# Nanobody design against CD209 antigen-like protein E

The target is CD209 antigen-like protein E from Haliotis rufescens: MPKGYHRMQVGQIVTYIKKHPKDRGWHDALRACQSEGASLVKMDSSKKQKLVDRKFPHFGRVYMWIGLNDVFQNDTFYWTDGERLTNIEAWIPGEPSLVAGGMDEDCVESRHGHKYMNDIPCHLLRSYLCEIDPLK

The starting nanobody, numbered sequentially along its chain: QVQLQESGGGLVQAGGSLRLSCAASAAIDNFYVVGWYRQAPGKERAAAAAAFGKRGTVAADSVKGRFTISRDNAKNTVYLQMNSLKPEDTAVYYCAAYSLLDSDLKYWGQGTQVTVSS

This is the structural model for those sequences.
Amino acid sequence: MPKGYHRMQVGQIVTYIKKHPKDRGWHDALRACQSEGASLVKMDSSKKQKLVDRKFPHFGRVYMWIGLNDVFQNDTFYWTDGERLTNIEAWIPGEPSLVAGGMDEDCVESRHGHKYMNDIPCHLLRSYLCEIDPLK
Amino acid sequence: QVQLQESGGGLVQAGGSLRLSCAASAAIDNFYVVGWYRQAPGKERAAAAAAFGKRGTVAADSVKGRFTISRDNAKNTVYLQMNSLKPEDTAVYYCAAYSLLDSDLKYWGQGTQVTVSS
Repeated sequence: MPKGYHRMQVGQIVTYIKKHPKDRGWHDALRACQSEGASLVKMDSSKKQKLVDRKFPHFGRVYMWIGLNDVFQNDTFYWTDGERLTNIEAWIPGEPSLVAGGMDEDCVESRHGHKYMNDIPCHLLRSYLCEIDPLK
Repeated sequence: QVQLQESGGGLVQAGGSLRLSCAASAAIDNFYVVGWYRQAPGKERAAAAAAFGKRGTVAADSVKGRFTISRDNAKNTVYLQMNSLKPEDTAVYYCAAYSLLDSDLKYWGQGTQVTVSS
């Protein structure tokens, strides 16, 4: 296991997560995670969101990249492992389609202790978490 | 300046199979997503299938179960295996890759024609 990864158990699933100290654009953040055999964090359940918030708490209004965007198929969001976002997670009210312009190439951040998702331009600098799935 | 070259298109009878290839001039690991898109006559270009990272794959609902994407990293090539072809699969098929090295850069191939006759 690479340095700085913390083991987390989400139900029956074990995962490993590390917070990086430097804010990056989405693509640079993904590349940094991949250099350690990881990817951007996949926030695919409310249970996982709560556990991640407890281990890596937000103070103030810190926004973090998550491993989700719609670059492959407009208005359809995919995690970095290719799984489709099939249930709308807790989007910020009015997101994604009603108020979001430029959904093409939009990347997704978590807000409010990972409770909400929001699509924003991918070049903006955000903090991020890297995640290793030991079964992959 | 990545170049993508599609091959393997052609004419095939309904129910037949084709395998498309997308050869990249750079290592596949340089791309976040390598995908296939198709544009039927008179229609907008639509997503067909994609490879995400090292192991992830997805296919659009219209081709799920019939199209399979795979990769050969040694050859810098991504394949689209198309089975049980239908006339509505007739389109120009494009390969596209999304770079990890150059933020906001997307590379497109020139396209290969697939024609499925009934």

All structures and binding effects here come from computation, not experiment.

## CDR1, CDR2 and the surface around target F72

Step 1 makes Y32E in CDR1 and F52L in CDR2 of the starting design, the first reference. Y32 rests against target W26, L30, N69, V71 and T80 and hydrogen-bonds to N69, while F52 covers target F72, Y78, T80 and G82. Predicted affinity is lower. The pose shifts, E32 keeps only W26 and the N69 bond, and L52 merely grazes the target. Both rings probably supply nonpolar surface that the replacements cannot.

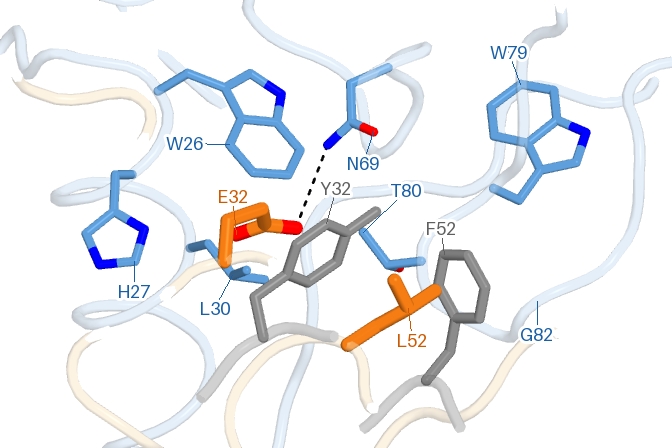
Y32E and F52L near target W26, N69 and T80, with old side chains gray, new ones orange and target residues blue. Only one of the repeated predictions is pictured each time, with dashes for its possible hydrogen bonds; the text goes by what most predictions agree on, which may be fewer bonds.

Step 2 combines Y32V, V58G and L100N. Besides the Y32 contacts, this involves V58 in CDR2, lying on target F72 and Y78, and L100 in CDR3, lying on target L30. The predicted effect is negative. V32 and G58 hardly reach the target, and N100 trades L30 for a hydrogen bond to target H27. One polar contact seems a poor exchange for packing at three positions.

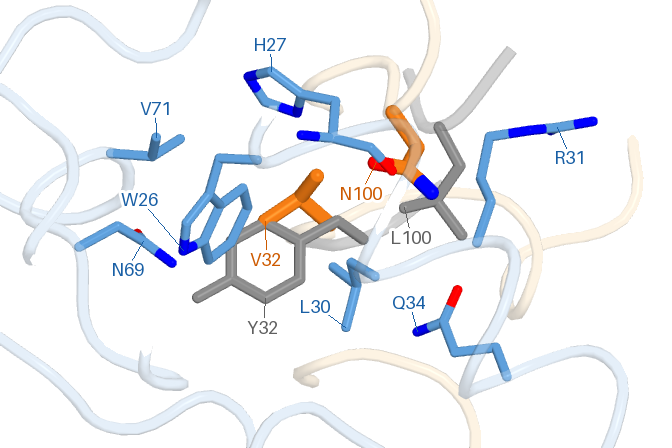
Y32V and L100N with target W26, H27, L30 and V71.

Step 3 pairs A50T with F52L, at two CDR2 positions that both touch target F72. Predicted affinity is much lower, and no reliable pose emerges. F52L still allowed a pose in step 1, so suspicion falls on the branched threonine crowding F72, though neither mutation is tested alone.

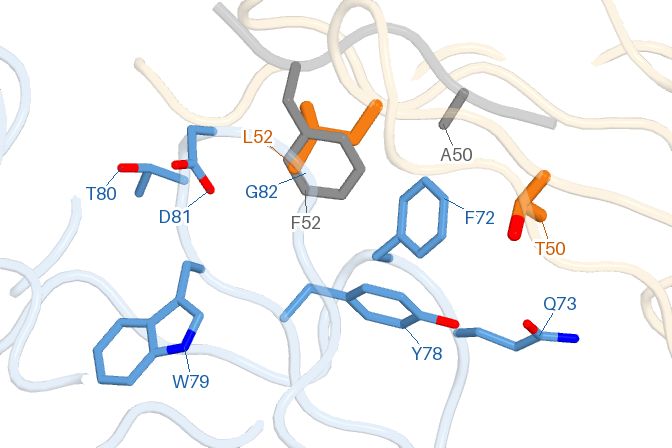
A50T and F52L beside target F72, Y78 and T80.

Step 4 introduces Y32W and, in CDR3, L101N. Y32 spans the target patch from W26 to T80, and L101 leans on target R31. The predicted effect is positive, and this design becomes the reference. W32 covers the same patch without the N69 hydrogen bond, N101 hydrogen-bonds to R31, and binder V33 and Y37 gain contacts with target V71. The indole plausibly fills the patch better, and an amide suits arginine's polar tip, but the credit cannot be divided.

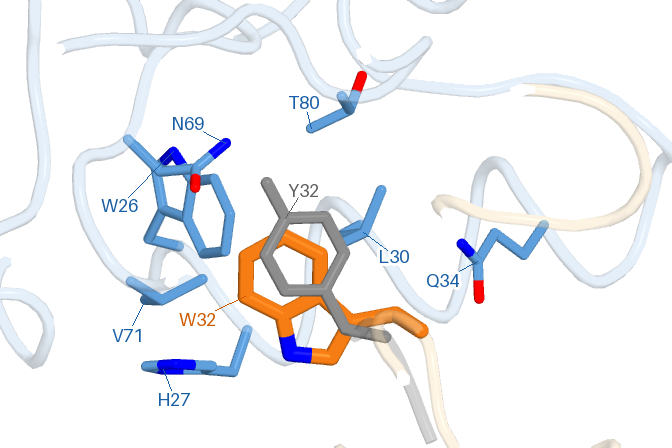
Y32W among target W26, L30, N69, V71 and T80.

## CDR2 and CDR3 at the margins

Step 5 makes T57S, V58A and S103R. T57 brushes target D81 and G82, V58 sits on target F72 and Y78, and S103 in CDR3 has no lasting contact. Predicted affinity is higher, so all three join the reference. S57 behaves like threonine, and A58 keeps both aromatic contacts, suggesting that a methyl group is enough. R103 just reaches target H123, and binder D104 gains a hydrogen bond to the backbone of target E105, which may explain the improvement.

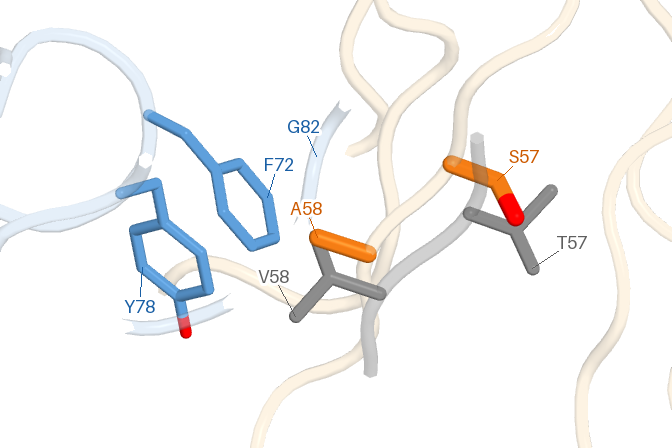
V58A and T57S near target F72, Y78 and G82.

Step 6 tries A59G, Y98L and N101T. A59 lightly touches target F72 and Y78, Y98 contacts target V71, and N101 bonds to target R31. The predicted effect is negative. L98 retains V71 and T101 makes additional contacts at L30 and R31, but the pose shifts and W32 loses target W26, L30 and N69. Displacing the tryptophan probably costs more than the new contacts return.

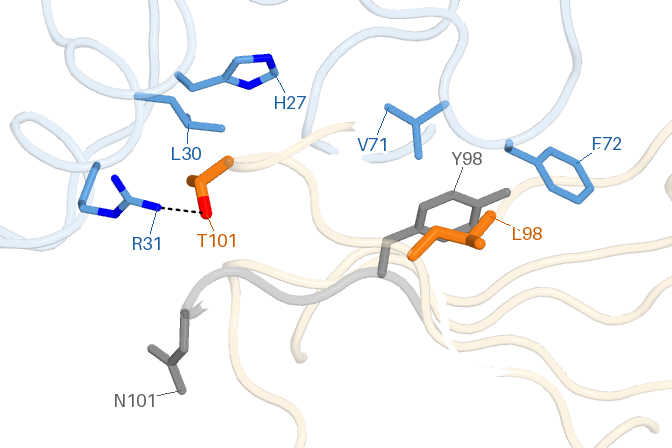
N101T and Y98L near target L30, R31 and V71, with the old binder laid onto the new pose.

In step 7, G53R and K54F replace two CDR2 residues that only skim target Q34. Predicted affinity is far lower. R53 hydrogen-bonds to Q34 and F54 lies against Q34 and target G37, yet binder F52 loses target F72 and Y78, and the bond from binder D104 to target E105 disappears. Added bulk, or the loss of a flexible glycine, may pull the loop off the aromatic pair.

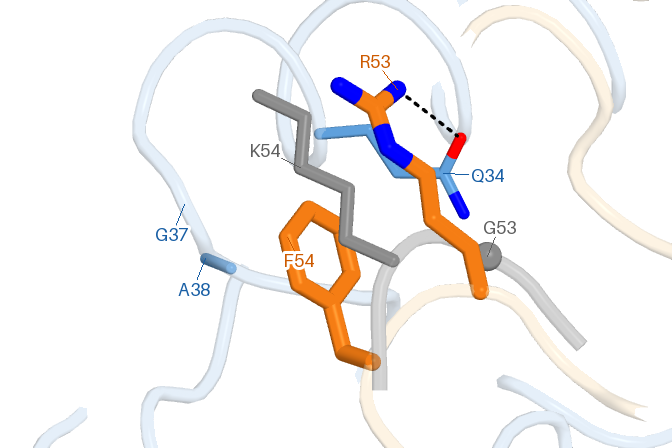
K54F and G53R beside target Q34, G37 and A38.

## Packing around target V71 and F72

Step 8 makes V33W and F52S. V33 in CDR1 has marginal contact with target V71, while F52 covers target F72, Y78, T80, D81 and G82. The predicted effect is strongly negative, with no dependable pose. Serine gives up the ring and tryptophan may not fit beside V71, so either could be responsible.

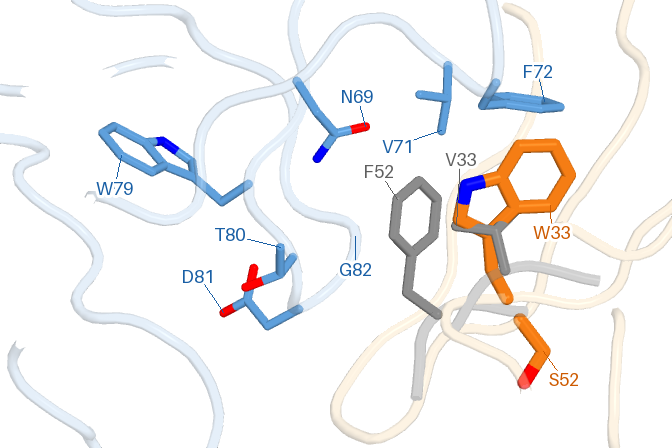
F52S and V33W near target V71, F72 and T80, with the variant laid onto the earlier design's pose.

Step 9 brings together A50N, A59V and S99T. A50 lies against target F72, A59 grazes F72 and Y78, and S99 in CDR3 grazes target H27. Here too, predicted affinity is much lower and the binder finds no convincing placement. All three side chains grow, and together with step 3 this suggests little spare room at position 50.

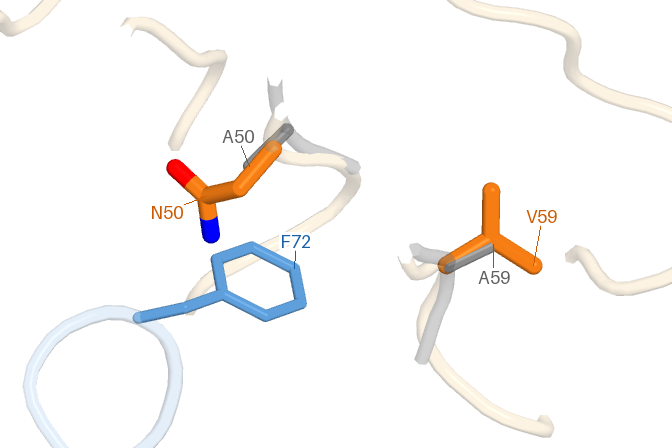
A50N and A59V around target F72, with the variant laid onto the earlier design's pose.

Step 10 applies W32A and F52H to the rings covering the target's W26–V71 patch and its F72–G82 surface. The predicted effect is large and negative, and no pose can be trusted. Alanine removes most of one contact surface, while histidine makes the other smaller and more polar, likely weakening both anchors at once.

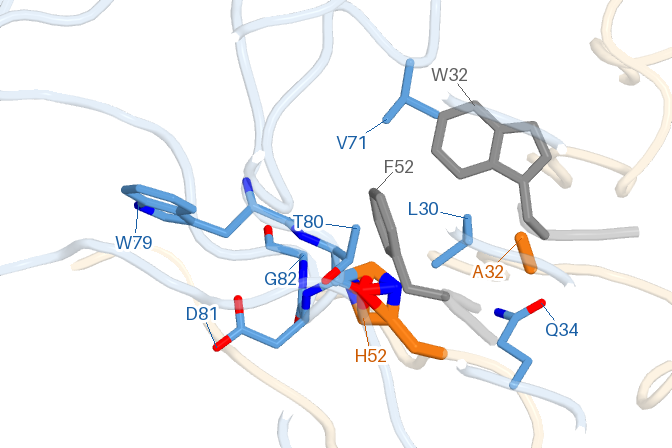
F52H and W32A with target L30, V71, T80 and G82.

Step 11 changes CDR3 with Y98Q and N101P, where Y98 meets target V71 and N101 bonds to target R31. Predicted affinity is lower. Both new residues make only faint contact, and the R31 bond is gone. W32 also loses target T80, and F52 loses target Y78 and D81. Proline has no polar side chain to offer R31 and may reshape the loop.

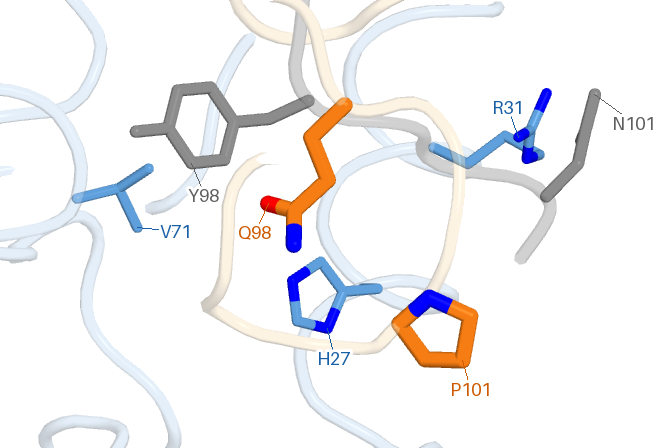
Y98Q and N101P near target H27, R31 and V71.

Step 12 places three methionines: W32M, A50M and A59M. W32 covers the patch around target L30, A50 touches target F72, and A59 skims F72 and Y78. The predicted effect is strongly negative, and the pose becomes uncertain. Hydrophobicity alone appears insufficient, since methionine lacks the broad face of tryptophan and needs far more room than alanine.

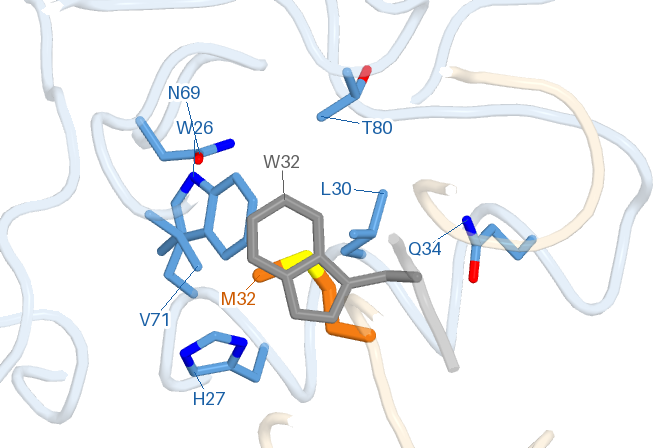
W32M among target W26, L30, V71 and T80.

## The Q34 helix, K136 and neighboring contacts

Step 13 makes K54R, R55K and Y98A. K54 grazes target Q34, R55 hydrogen-bonds to the backbone of target K136, and Y98 contacts target V71. Predicted affinity is higher, making this the reference. R54 bonds to the Q34 backbone and lies against target S35, K55 rests on K136, and A98 has no persistent contact. The backbones of binder D29 and F31 now bond to Q34, and that of L100 to target H27, although the F52 contact with target Y78 and the bond to target E105 are lost. Closer seating along the helix is a likely reason, helped perhaps by arginine's extra donors or by space freed at 98.

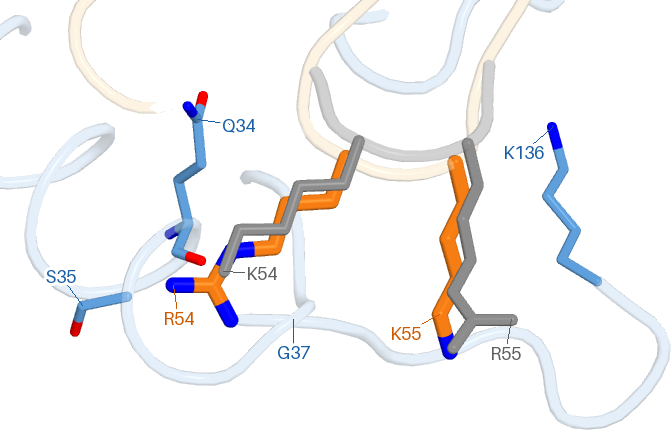
K54R and R55K beside target Q34, S35 and K136.

Step 14 tests F52L, A58K and L100G. F52 and A58 both touch target F72 and G82, while L100 lies along target L30, R31 and Q34 and bonds to H27 and R31 through its backbone. Predicted affinity is far lower, without a credible pose. Two hydrophobic side chains shrink or vanish and a long charged one arrives beside the target's aromatics, any of which could disrupt the fit.

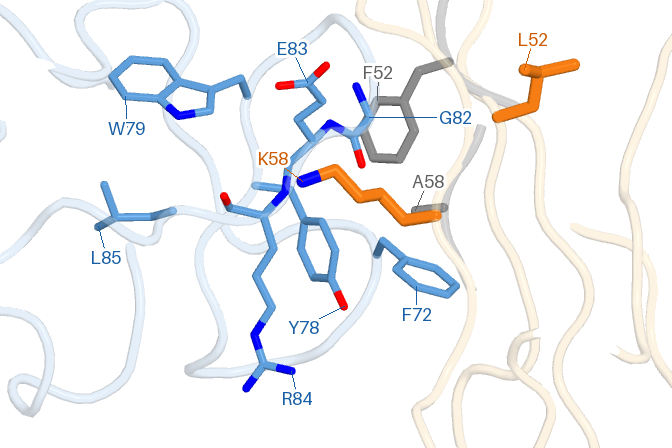
A58K and F52L near target F72, Y78 and R84, with the variant laid onto the earlier design's pose.

Step 15 makes D29E, K55D and D104N. The D29 backbone bonds to target Q34, K55 rests on target K136, and binder D104 brushes target V71 and the target's own D104. The predicted effect is negative by a wide margin. E29 and D55 lose steady contact, N104 remains peripheral, and the backbone bonds from binder F31 and L100 to target Q34 and H27 disappear. Loosening along the helix may be the cause, though the contacts do not show which mutation triggers it.

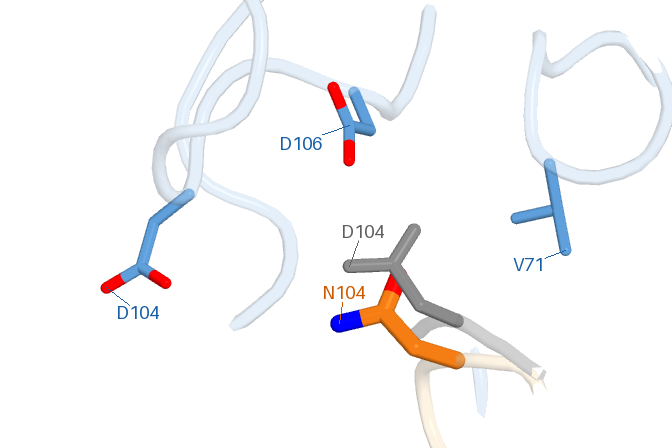
Binder D104N near target V71, D104 and D106.

Step 16 combines F52I, R54N and L105V. F52 covers target F72 and T80 through G82, R54 engages target Q34 and S35, and L105 in CDR3 touches target V71. Predicted affinity is much lower. In a shifted pose, I52 still meets F72, but N54 leaves the helix and V105 loses V71. Despite some new contacts, the D29 and F31 bonds to Q34 are lost, as is the W32 contact with target W26. The shorter side chains seem unable to hold the earlier arrangement.

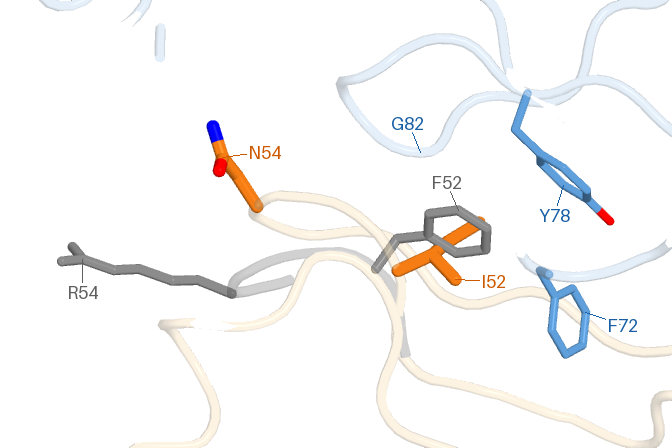
F52I and R54N near target F72, Y78 and G82, with the old binder laid onto the new pose.

## The resulting interface

The best design is the reference from step 13: QVQLQESGGGLVQAGGSLRLSCAASAAIDNFWVVGWYRQAPGKERAAAAAAFGRKGSAAADSVKGRFTISRDNAKNTVYLQMNSLKPEDTAVYYCAAASLNDRDLKYWGQGTQVTVSS

It carries Y32W, K54R, R55K, T57S, V58A, Y98A, L101N and S103R. Its predicted affinity is far higher than the starting design's, and its interface is modelled with confidence. In this model, binder R103 reaches across target M103 to D106 and C122, and binder D61 forms a salt bridge with target R84.

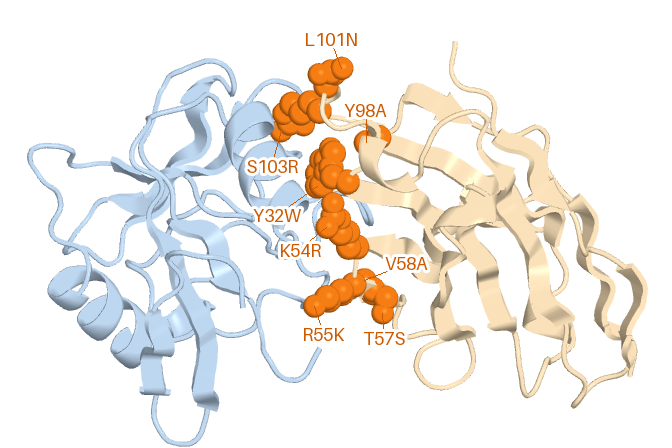
The whole final complex, with the target pale blue, the binder pale orange and side chains that differ from the start as orange spheres.

The predictions favor two aromatic anchors on the binder: tryptophan at 32 over target W26, L30, N69, V71 and T80, and phenylalanine at 52 against target F72 and T80 through G82. Around F72, they favor alanine at 50 and 58, alongside the untested framework residues Y37 and A47.

Along the target helix from H27 to S35, they favor leucine at 100, asparagine at 101 facing R31, arginine at 54, and a seating that lets the binder backbone bond to H27 and Q34. Alanine suffices at 98, and arginine at 103 extends the interface.

The changes to avoid are a non-aromatic residue at 32, replacement of F52, anything larger than alanine at 50, bulk at 53, and new contacts gained by displacing an anchor. Because every step changes several residues, these preferences are inferred from combinations, with the most consistent support at binder positions 32, 50 and 52.